The target was a bacterial inosine-uridine nucleoside N-ribohydrolase, with this sequence: MFILKRQDVEISSIQHPKRDQKVPILSYQGQTFRLIQVFSAGQEEDARSFWRDLTDNQGKACVLLEEPERYSVWGKVRLDQLGIELPAQEGGAVSAVFTQACLLMLQAMYIDIEDLMGTKQATSFERDLANVLQQWRFPQTESPTAIKQLLTVNPLNSLHTPTWQESLLNVLLQELHRLGKAYFGKSAFVDRILDALQDLPQGERSRFLEWLNHSPTGKLWS

The starting design was a 94-residue minibinder: QKELFKFAIAFLEKMIEKLKDDPDYEEFISKYNRLVYYYENGEFGKFILLFEELSEEVREGLKDPSEFDKEYKKILKQFFRLFRRRRKIRRERR

Folding the sequences together gives this model.
């Protein structure tokens, strides 16, 4: 299986055959792949090692997608077995808590950009976020209204808060760190954004931070 | 809050004094003077961004950052409260 560039592939979404959700797929030379894991631009060796382990030690047909801002690993699936092989993009109660944590961080970044840099920069961030969510096919992000609600509605008190799978949360957290660097420059923003998690009950905050610390994105947010 | 910013300025002045022999000392002083200028002119956003940038650079230059880390932690805790209050105000405006 190959190491590929963005121009070599097509990324789209398909309707999950057994669930009311859409999932991202990668198409290459008539073959279909599902997202397994995402890595930041600074994690090239981690991404290559993860891909080699899947291919060499586990015998899985996988693609490593190299992009200027990130790496991603995709595993081959058969279209006639998508209901069996595709993971749900929506998660359970644990993913709901983790999604709430990520949305608190997202909203803090959005508000801080406006507060520190003005409305023009906040609007630019909203557009950048929309591009990320569209590219990776995050559930419940298909309209500008949905994006605005993610940025403005309290995730702890809303029945409309999405629940995203851990693989998508890793994407979001990596992209938030990348965008944070782009907007805040050399300014240290990580601890300030993590402080937004004070709105979570302590047990839920600790559980999220433990998960984050053991994830590929943990190094970026420590 | 002006008192928090004055305290942050005094903190960096103290820490930069420890770096008089550092090859980047003049750069630290230049950024410190710009930080004071932003404070005096009410440039809230520029002050915060420069303070965080300069603090990281100064810490990297210290042979023993233990005093820095202790005092910086106190300042950050107060900044975190400031940011939480400002975020609450902005959410209420919608």
């Amino acid at each position: 299986m190959f190491i590929l560039k963005r121009q070599d592939v097509e990324i789209s979404s398909i309707q999950h055959p057994k669930r009311d959700q859409k999932v991202p797929i990668l198409s290459y030379q008539g073959q279909t792949f599902r997202l397994i894991q995402v890595f930041s631009a600074g994690q090239e060796e981690d991404a290559r090692s993860f891909w080699r382990d899947l291919t060499d030690n586990q015998g899985k047909a996988c693609v490593l997608l190299e992009e200027p801002e990130r790496y991603s690993v995709w595993g081959k699936v058969r279209l006639d077995q998508l209901g069996i092989e595709l993971p749900a993009q929506e998660g359970g109660a644990v993913s709901a808590v983790f999604t709430q944590a990520c949305l608190l961080m997202l909203q803090a970044m959005y508000i801080d950009i406006e507060d520190l840099m003005g409305t023009k920069q906040a609007t630019s961030f909203e557009r950048d976020l929309a591009n990320v969510l569209q590219q990776w096919r995050f559930p419940q992000t298909e309209s500008p209204t949905a994006i605005k609600q993610l940025l403005t509605v309290n995730p702890l008190n809303s029945l409309h808060t999405p629940t995203w799978q851990e693989s998508l949360l890793n994407v979001l957290l990596q992209e938030l760190h990348r965008l944070g660097k782009a907007y805040f420059g050399k300014s240290a923003f990580v601890d300030r954004i993590l402080d937004a998690l004070q709105d979570l009950p302590q047990g839920e905050r600790s559980r999220f931070l433990e998960w984050l610390n053991h994830s590929p994105t943990g190094k970026l947010w420590s | 809050q002006k008192e928090l910013f004055k305290f942050a300025i005094a903190f960096l002045e103290k820490m930069i004094e420890k770096l008089k022999d550092d090859p980047d000392y003049e750069e630290f002083i230049s950024k410190y003077n710009r930080l004071v200028y932003y404070y005096e002119n009410g440039e809230f956003g520029k002050f915060i961004l420069l303070f965080e940038e300069l603090s990281e650079e100064v810490r990297e230059g210290l042979k023993d950052p233990s005093e820095f880390d202790k005092e910086y932690k106190k300042i950050l805790k107060q900044f975190f409260r400031l940011f939480r209050r400002r975020r609450k105000i902005r959410r209420e405006r919608r």

All structures and binding changes here were predicted by computation, not measured.

We began with F83M, in helix 4 of the binder, where Phe83 lay against the target's Asp112, Leu116 and Arg192. This mutant underperformed the starting design in silico. Methionine reached the same neighbours, but binder Phe44 lost target Leu116, and binder Arg90 lost target Ile111. A rigid ring probably supported the surrounding interface better than a flexible chain.

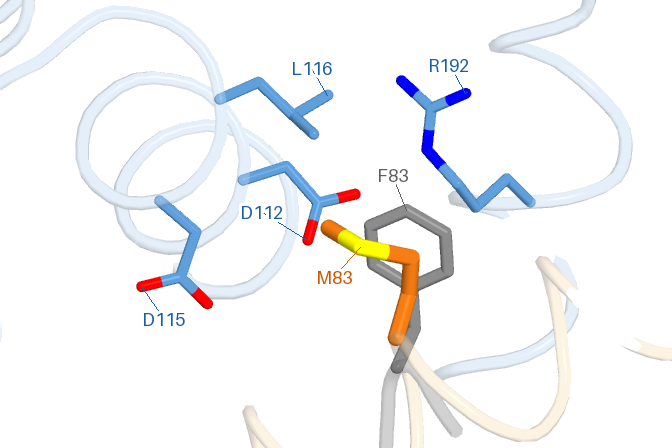
F83M is shown with the old side chain in gray, the new one in orange, and target Asp112, Asp115, Leu116 and Arg192 in blue. Each close-up shows one of several predicted models, with close polar atoms joined by dashes; some don't hold up in repeat predictions, and the text doesn't count them.

Over in helix 3, I48V trimmed a carbon from an isoleucine that rested on target Leu116. The edit was expected to enhance affinity, and this mutant became the working design. Valine still met Leu116, while binder Leu49 gained contact with target Phe184. The smaller side chain may have let the helix settle more comfortably on this hydrophobic patch.

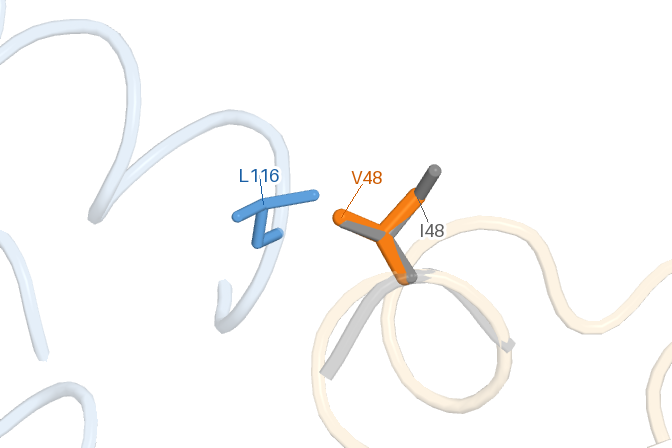
I48V is shown beside target Leu116.

R90N replaced a helix 4 arginine that lay along target Ile111 and Asp115 and formed salt bridges to Glu114 and Asp115. In silico, it underperformed the working design by a wide margin. Asparagine retained only Ile111, and binder Leu49 lost target Phe184. A short, neutral side chain apparently could neither reach nor complement the acidic patch.

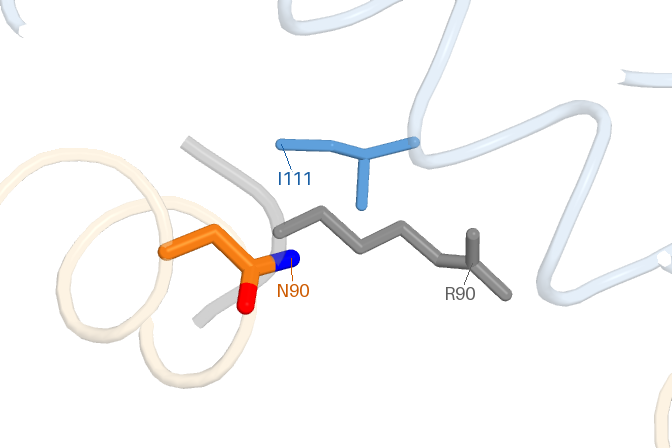
R90N is shown near target Ile111, with the old binder overlaid on the new pose.

Next came L49Y in helix 3, where the leucine nestled against target Leu116 and Phe184. Affinity was expected to fall. Tyrosine only grazed Phe184 and gave up Leu116, and new contacts elsewhere did not compensate. Its larger, polar-tipped ring was probably a poor fit for this nonpolar spot.

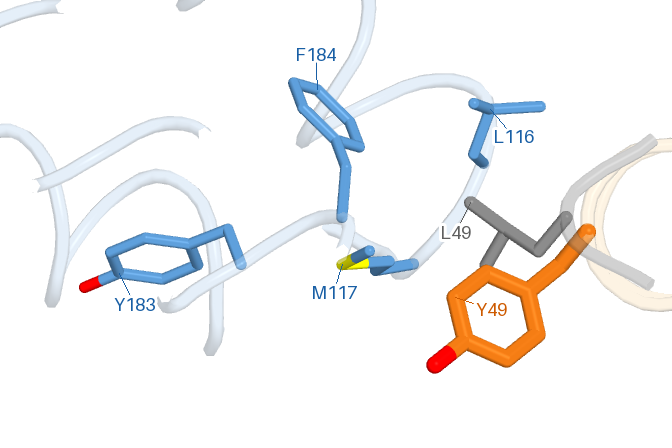
L49Y is shown among target Leu116, Met117, Tyr183 and Phe184.

In helix 4, R84I changed an arginine that made a salt bridge with target Asp195 and leaned on Gln198. This edit was expected to reduce affinity sharply. Isoleucine touched target Arg192 and Asp195, but could not pair with a charge. Binder Phe44 and Val48 also came off target Leu116, and binder Glu52 lost its salt bridge to Arg192, suggesting that the arginine had helped position the binder.

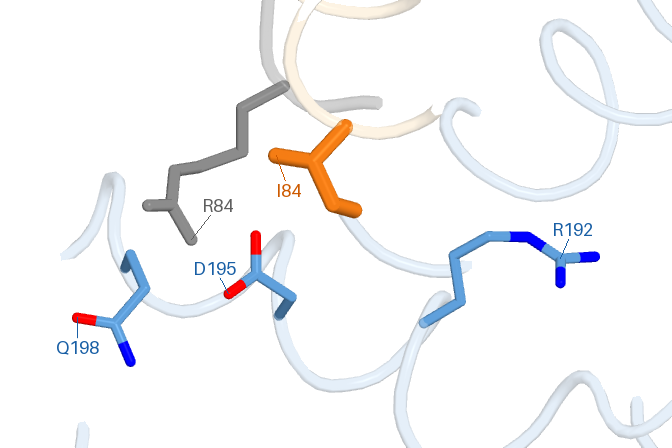
R84I is shown with target Arg192, Asp195 and Gln198.

G45A added a methyl group in helix 3, where the glycine just brushed target Leu116. The mutant underperformed in silico. Alanine made fuller contact with Leu116, but binder Leu49 lost target Phe184. Although alanine generally favors helices, its extra bulk here may have held the surfaces apart.

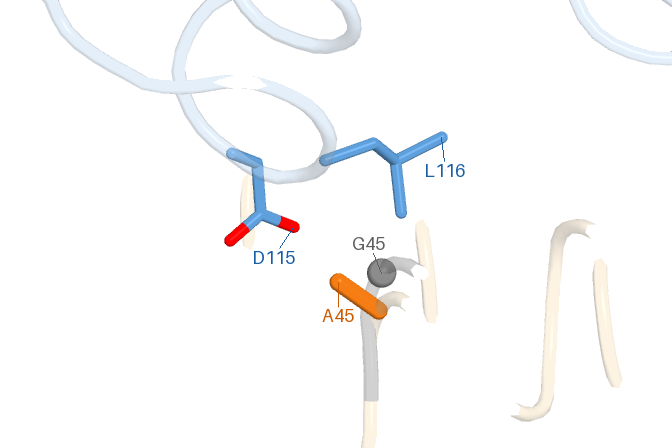
G45A is shown next to target Asp115 and Leu116.

At the binder's C-terminal tail, R94M replaced an arginine that skimmed target Thr152. Predicted affinity was essentially unchanged, and the edit was not kept. Methionine settled against Thr152, while binder Arg90 lost target Asp115 and binder Leu49 lost target Phe184. The gains and losses may simply have cancelled.

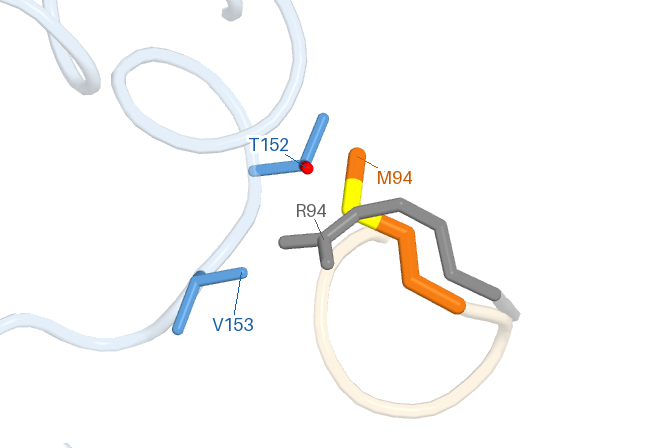
R94M is shown with target Thr152 and Val153.

R91N altered a helix 4 arginine that hydrogen-bonded to target Gln107 and lay across Ile111. It underperformed severely in silico. The prediction gave no reliable placement for this mutant, so there were no new contacts to interpret. Asparagine may have been too short for Ile111, but that remained a guess.

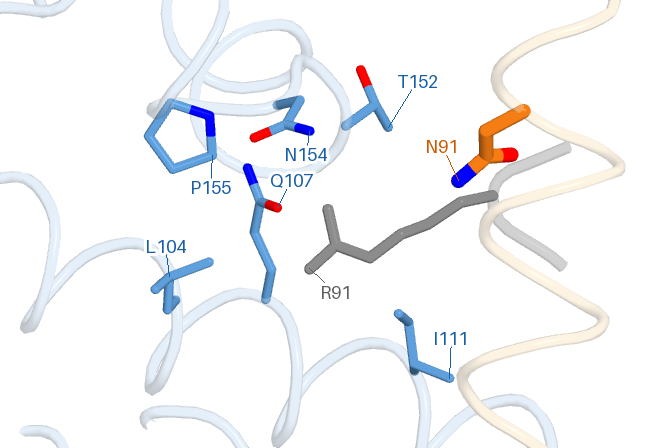
R91N is shown with target Leu104, Gln107, Ile111, Thr152, Asn154 and Pro155.

Back in helix 3, E56T exchanged a glutamate that sat against target Lys186. This mutant outperformed the working design in silico and took its place, carrying I48V/E56T forward. Threonine made only glancing contact with target Ala188, and binder Arg90 lost its salt bridge to target Glu114. These contacts did not explain the gain.

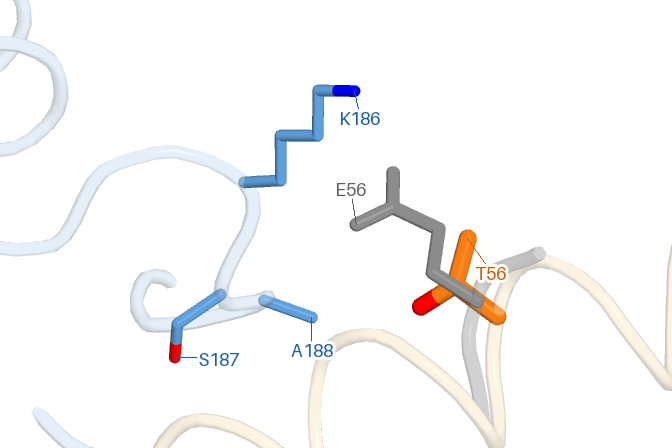
E56T is shown beside target Lys186, Ser187 and Ala188.

F80N replaced a helix 4 ring that spanned target Asp191, Arg192 and Asp195. The expected effect was reduced affinity. Asparagine hydrogen-bonded to Asp191 and still touched Asp195, but no longer met Arg192, and binder Glu53 lost target Lys186. Even charged residues offer carbon surfaces, and covering them was probably worth more than the new hydrogen bond.

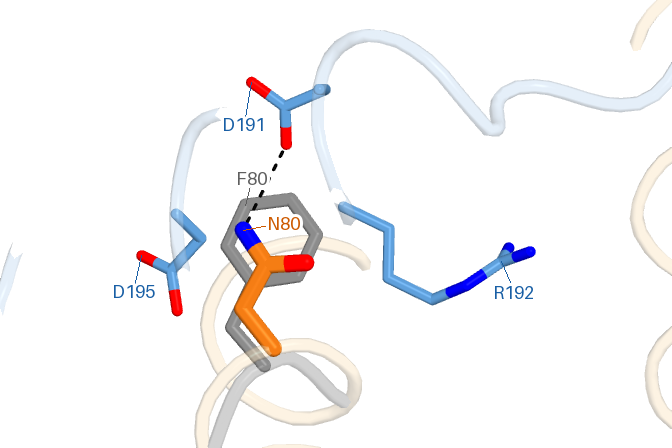
F80N is shown with target Asp191, Arg192 and Asp195.

With R84Q we returned to the helix 4 arginine that paired with target Asp195 and touched Gln198. The mutant greatly underperformed in silico. Glutamine hydrogen-bonded to the backbone of Asp195, while binder Leu49 lost target Phe184 and binder Glu52 lost target Ala188. Since neither a hydrophobic nor a neutral polar residue could stand in, the positive charge likely mattered.

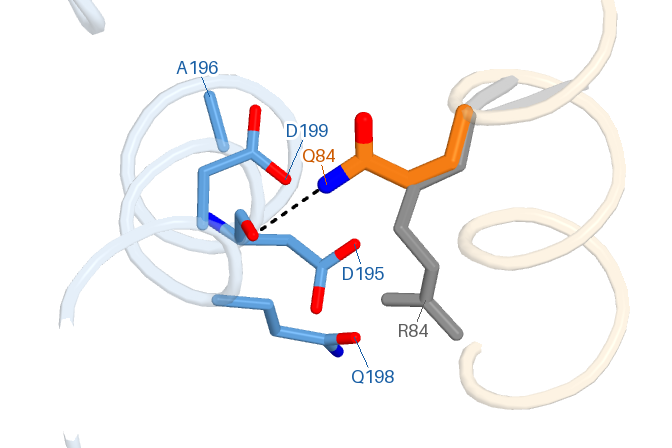
R84Q is shown with target Asp195, Ala196, Gln198 and Asp199.

E3P fell in helix 1, where the glutamate had no lasting contact with the target. It performed about level with the working design in silico and was not retained. Proline likewise stayed off the target, and was probably tolerated because it disrupts little in a helix's first turn.

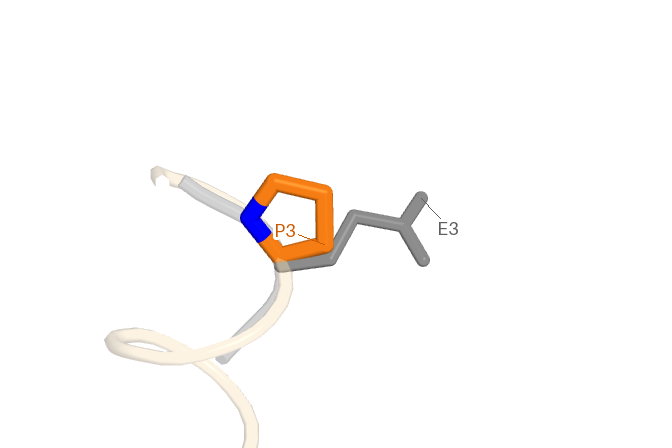
E3P is shown with no target residue close enough to draw.

R90K revisited helix 4, where the arginine now touched target Ile111 and Asp115 and formed a salt bridge with the latter. Affinity was expected to stay about the same, and the working design kept arginine. Lysine lay against both residues, though without the salt bridge. Set beside R90N, this suggested that length and positive charge mattered more than one exact ion pair.

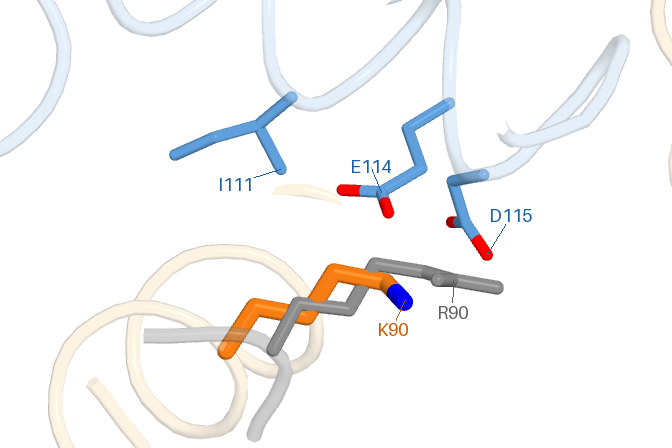
R90K is shown with target Ile111, Glu114 and Asp115.

One turn earlier in that helix, R86N changed another arginine salt-bridged to target Asp115. A large reduction in affinity was predicted. Asparagine scarcely reached Asp115, and binder Phe44, Arg90 and Arg91 lost their close fit against target Leu116, Asp115 and Ile111, respectively. Regained contacts with target Glu114 and Gln107 did not compensate, so the original salt bridge probably served as an anchor.

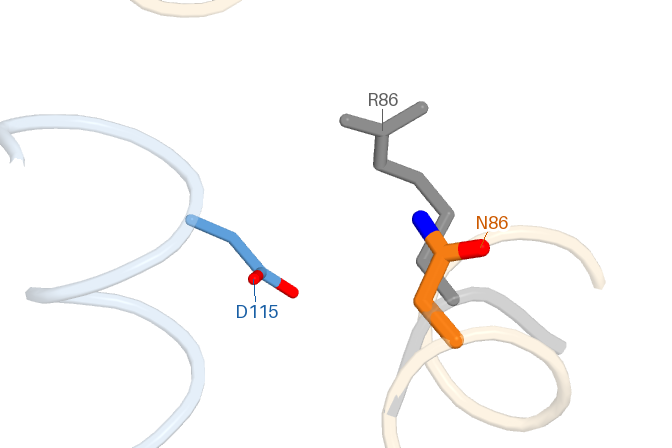
R86N is shown facing target Asp115.

E57L swapped a helix 3 glutamate that lightly brushed target Lys186. In silico it made no appreciable difference, and it was set aside. Leucine found no stable partner on the target, although binder Arg90 regained its salt bridge to target Glu114. The position seemed too peripheral to matter much.

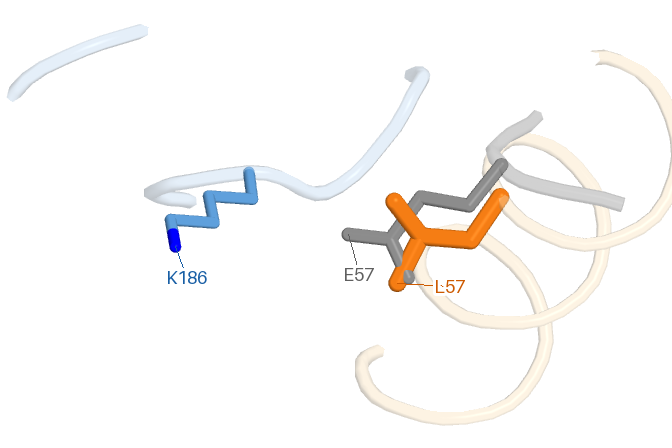
E57L is shown near target Lys186.

The best design overall was therefore I48V/E56T, which far outperformed the starting design in silico and had a confidently predicted interface: QKELFKFAIAFLEKMIEKLKDDPDYEEFISKYNRLVYYYENGEFGKFVLLFEELSTEVREGLKDPSEFDKEYKKILKQFFRLFRRRRKIRRERR

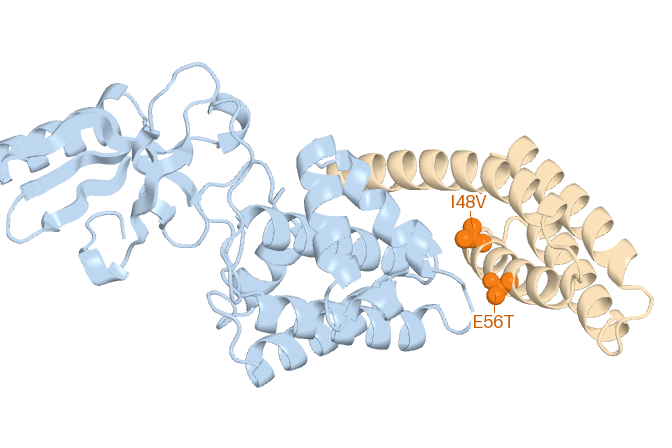
The final complex is shown with the target in pale blue, the binder in pale orange, and the I48V/E56T side chains as orange spheres.

So what did this target want from a binder? Above all, the predictions favored long, positive side chains along helix 4, facing an acidic surface. Binder Arg84 paired with target Asp195, binder Arg86 and Arg90 with target Asp115, and the untested binder Arg87 with target Asp112, while binder Arg91 covered target Ile111. Lysine was tolerated at position 90. On the same helix, the predictions preferred the rings of Phe80 and Phe83, both against target Arg192.

On helix 3, they favored a compact nonpolar face toward target Leu116 and Phe184, with binder Gly45, Val48 and Leu49 alongside Phe44. Binder Glu52, never edited, supplied polar contacts to target Ser187 and Arg192, and threonine was preferred to glutamate at binder position 56 for reasons that stayed unclear. Binder positions 3, 57 and 94 tolerated the edits tried. The changes to avoid, by these predictions, were neutral replacements for the helix 4 arginines, removal of the rings at 80 and 83, and added bulk at 45 or 49.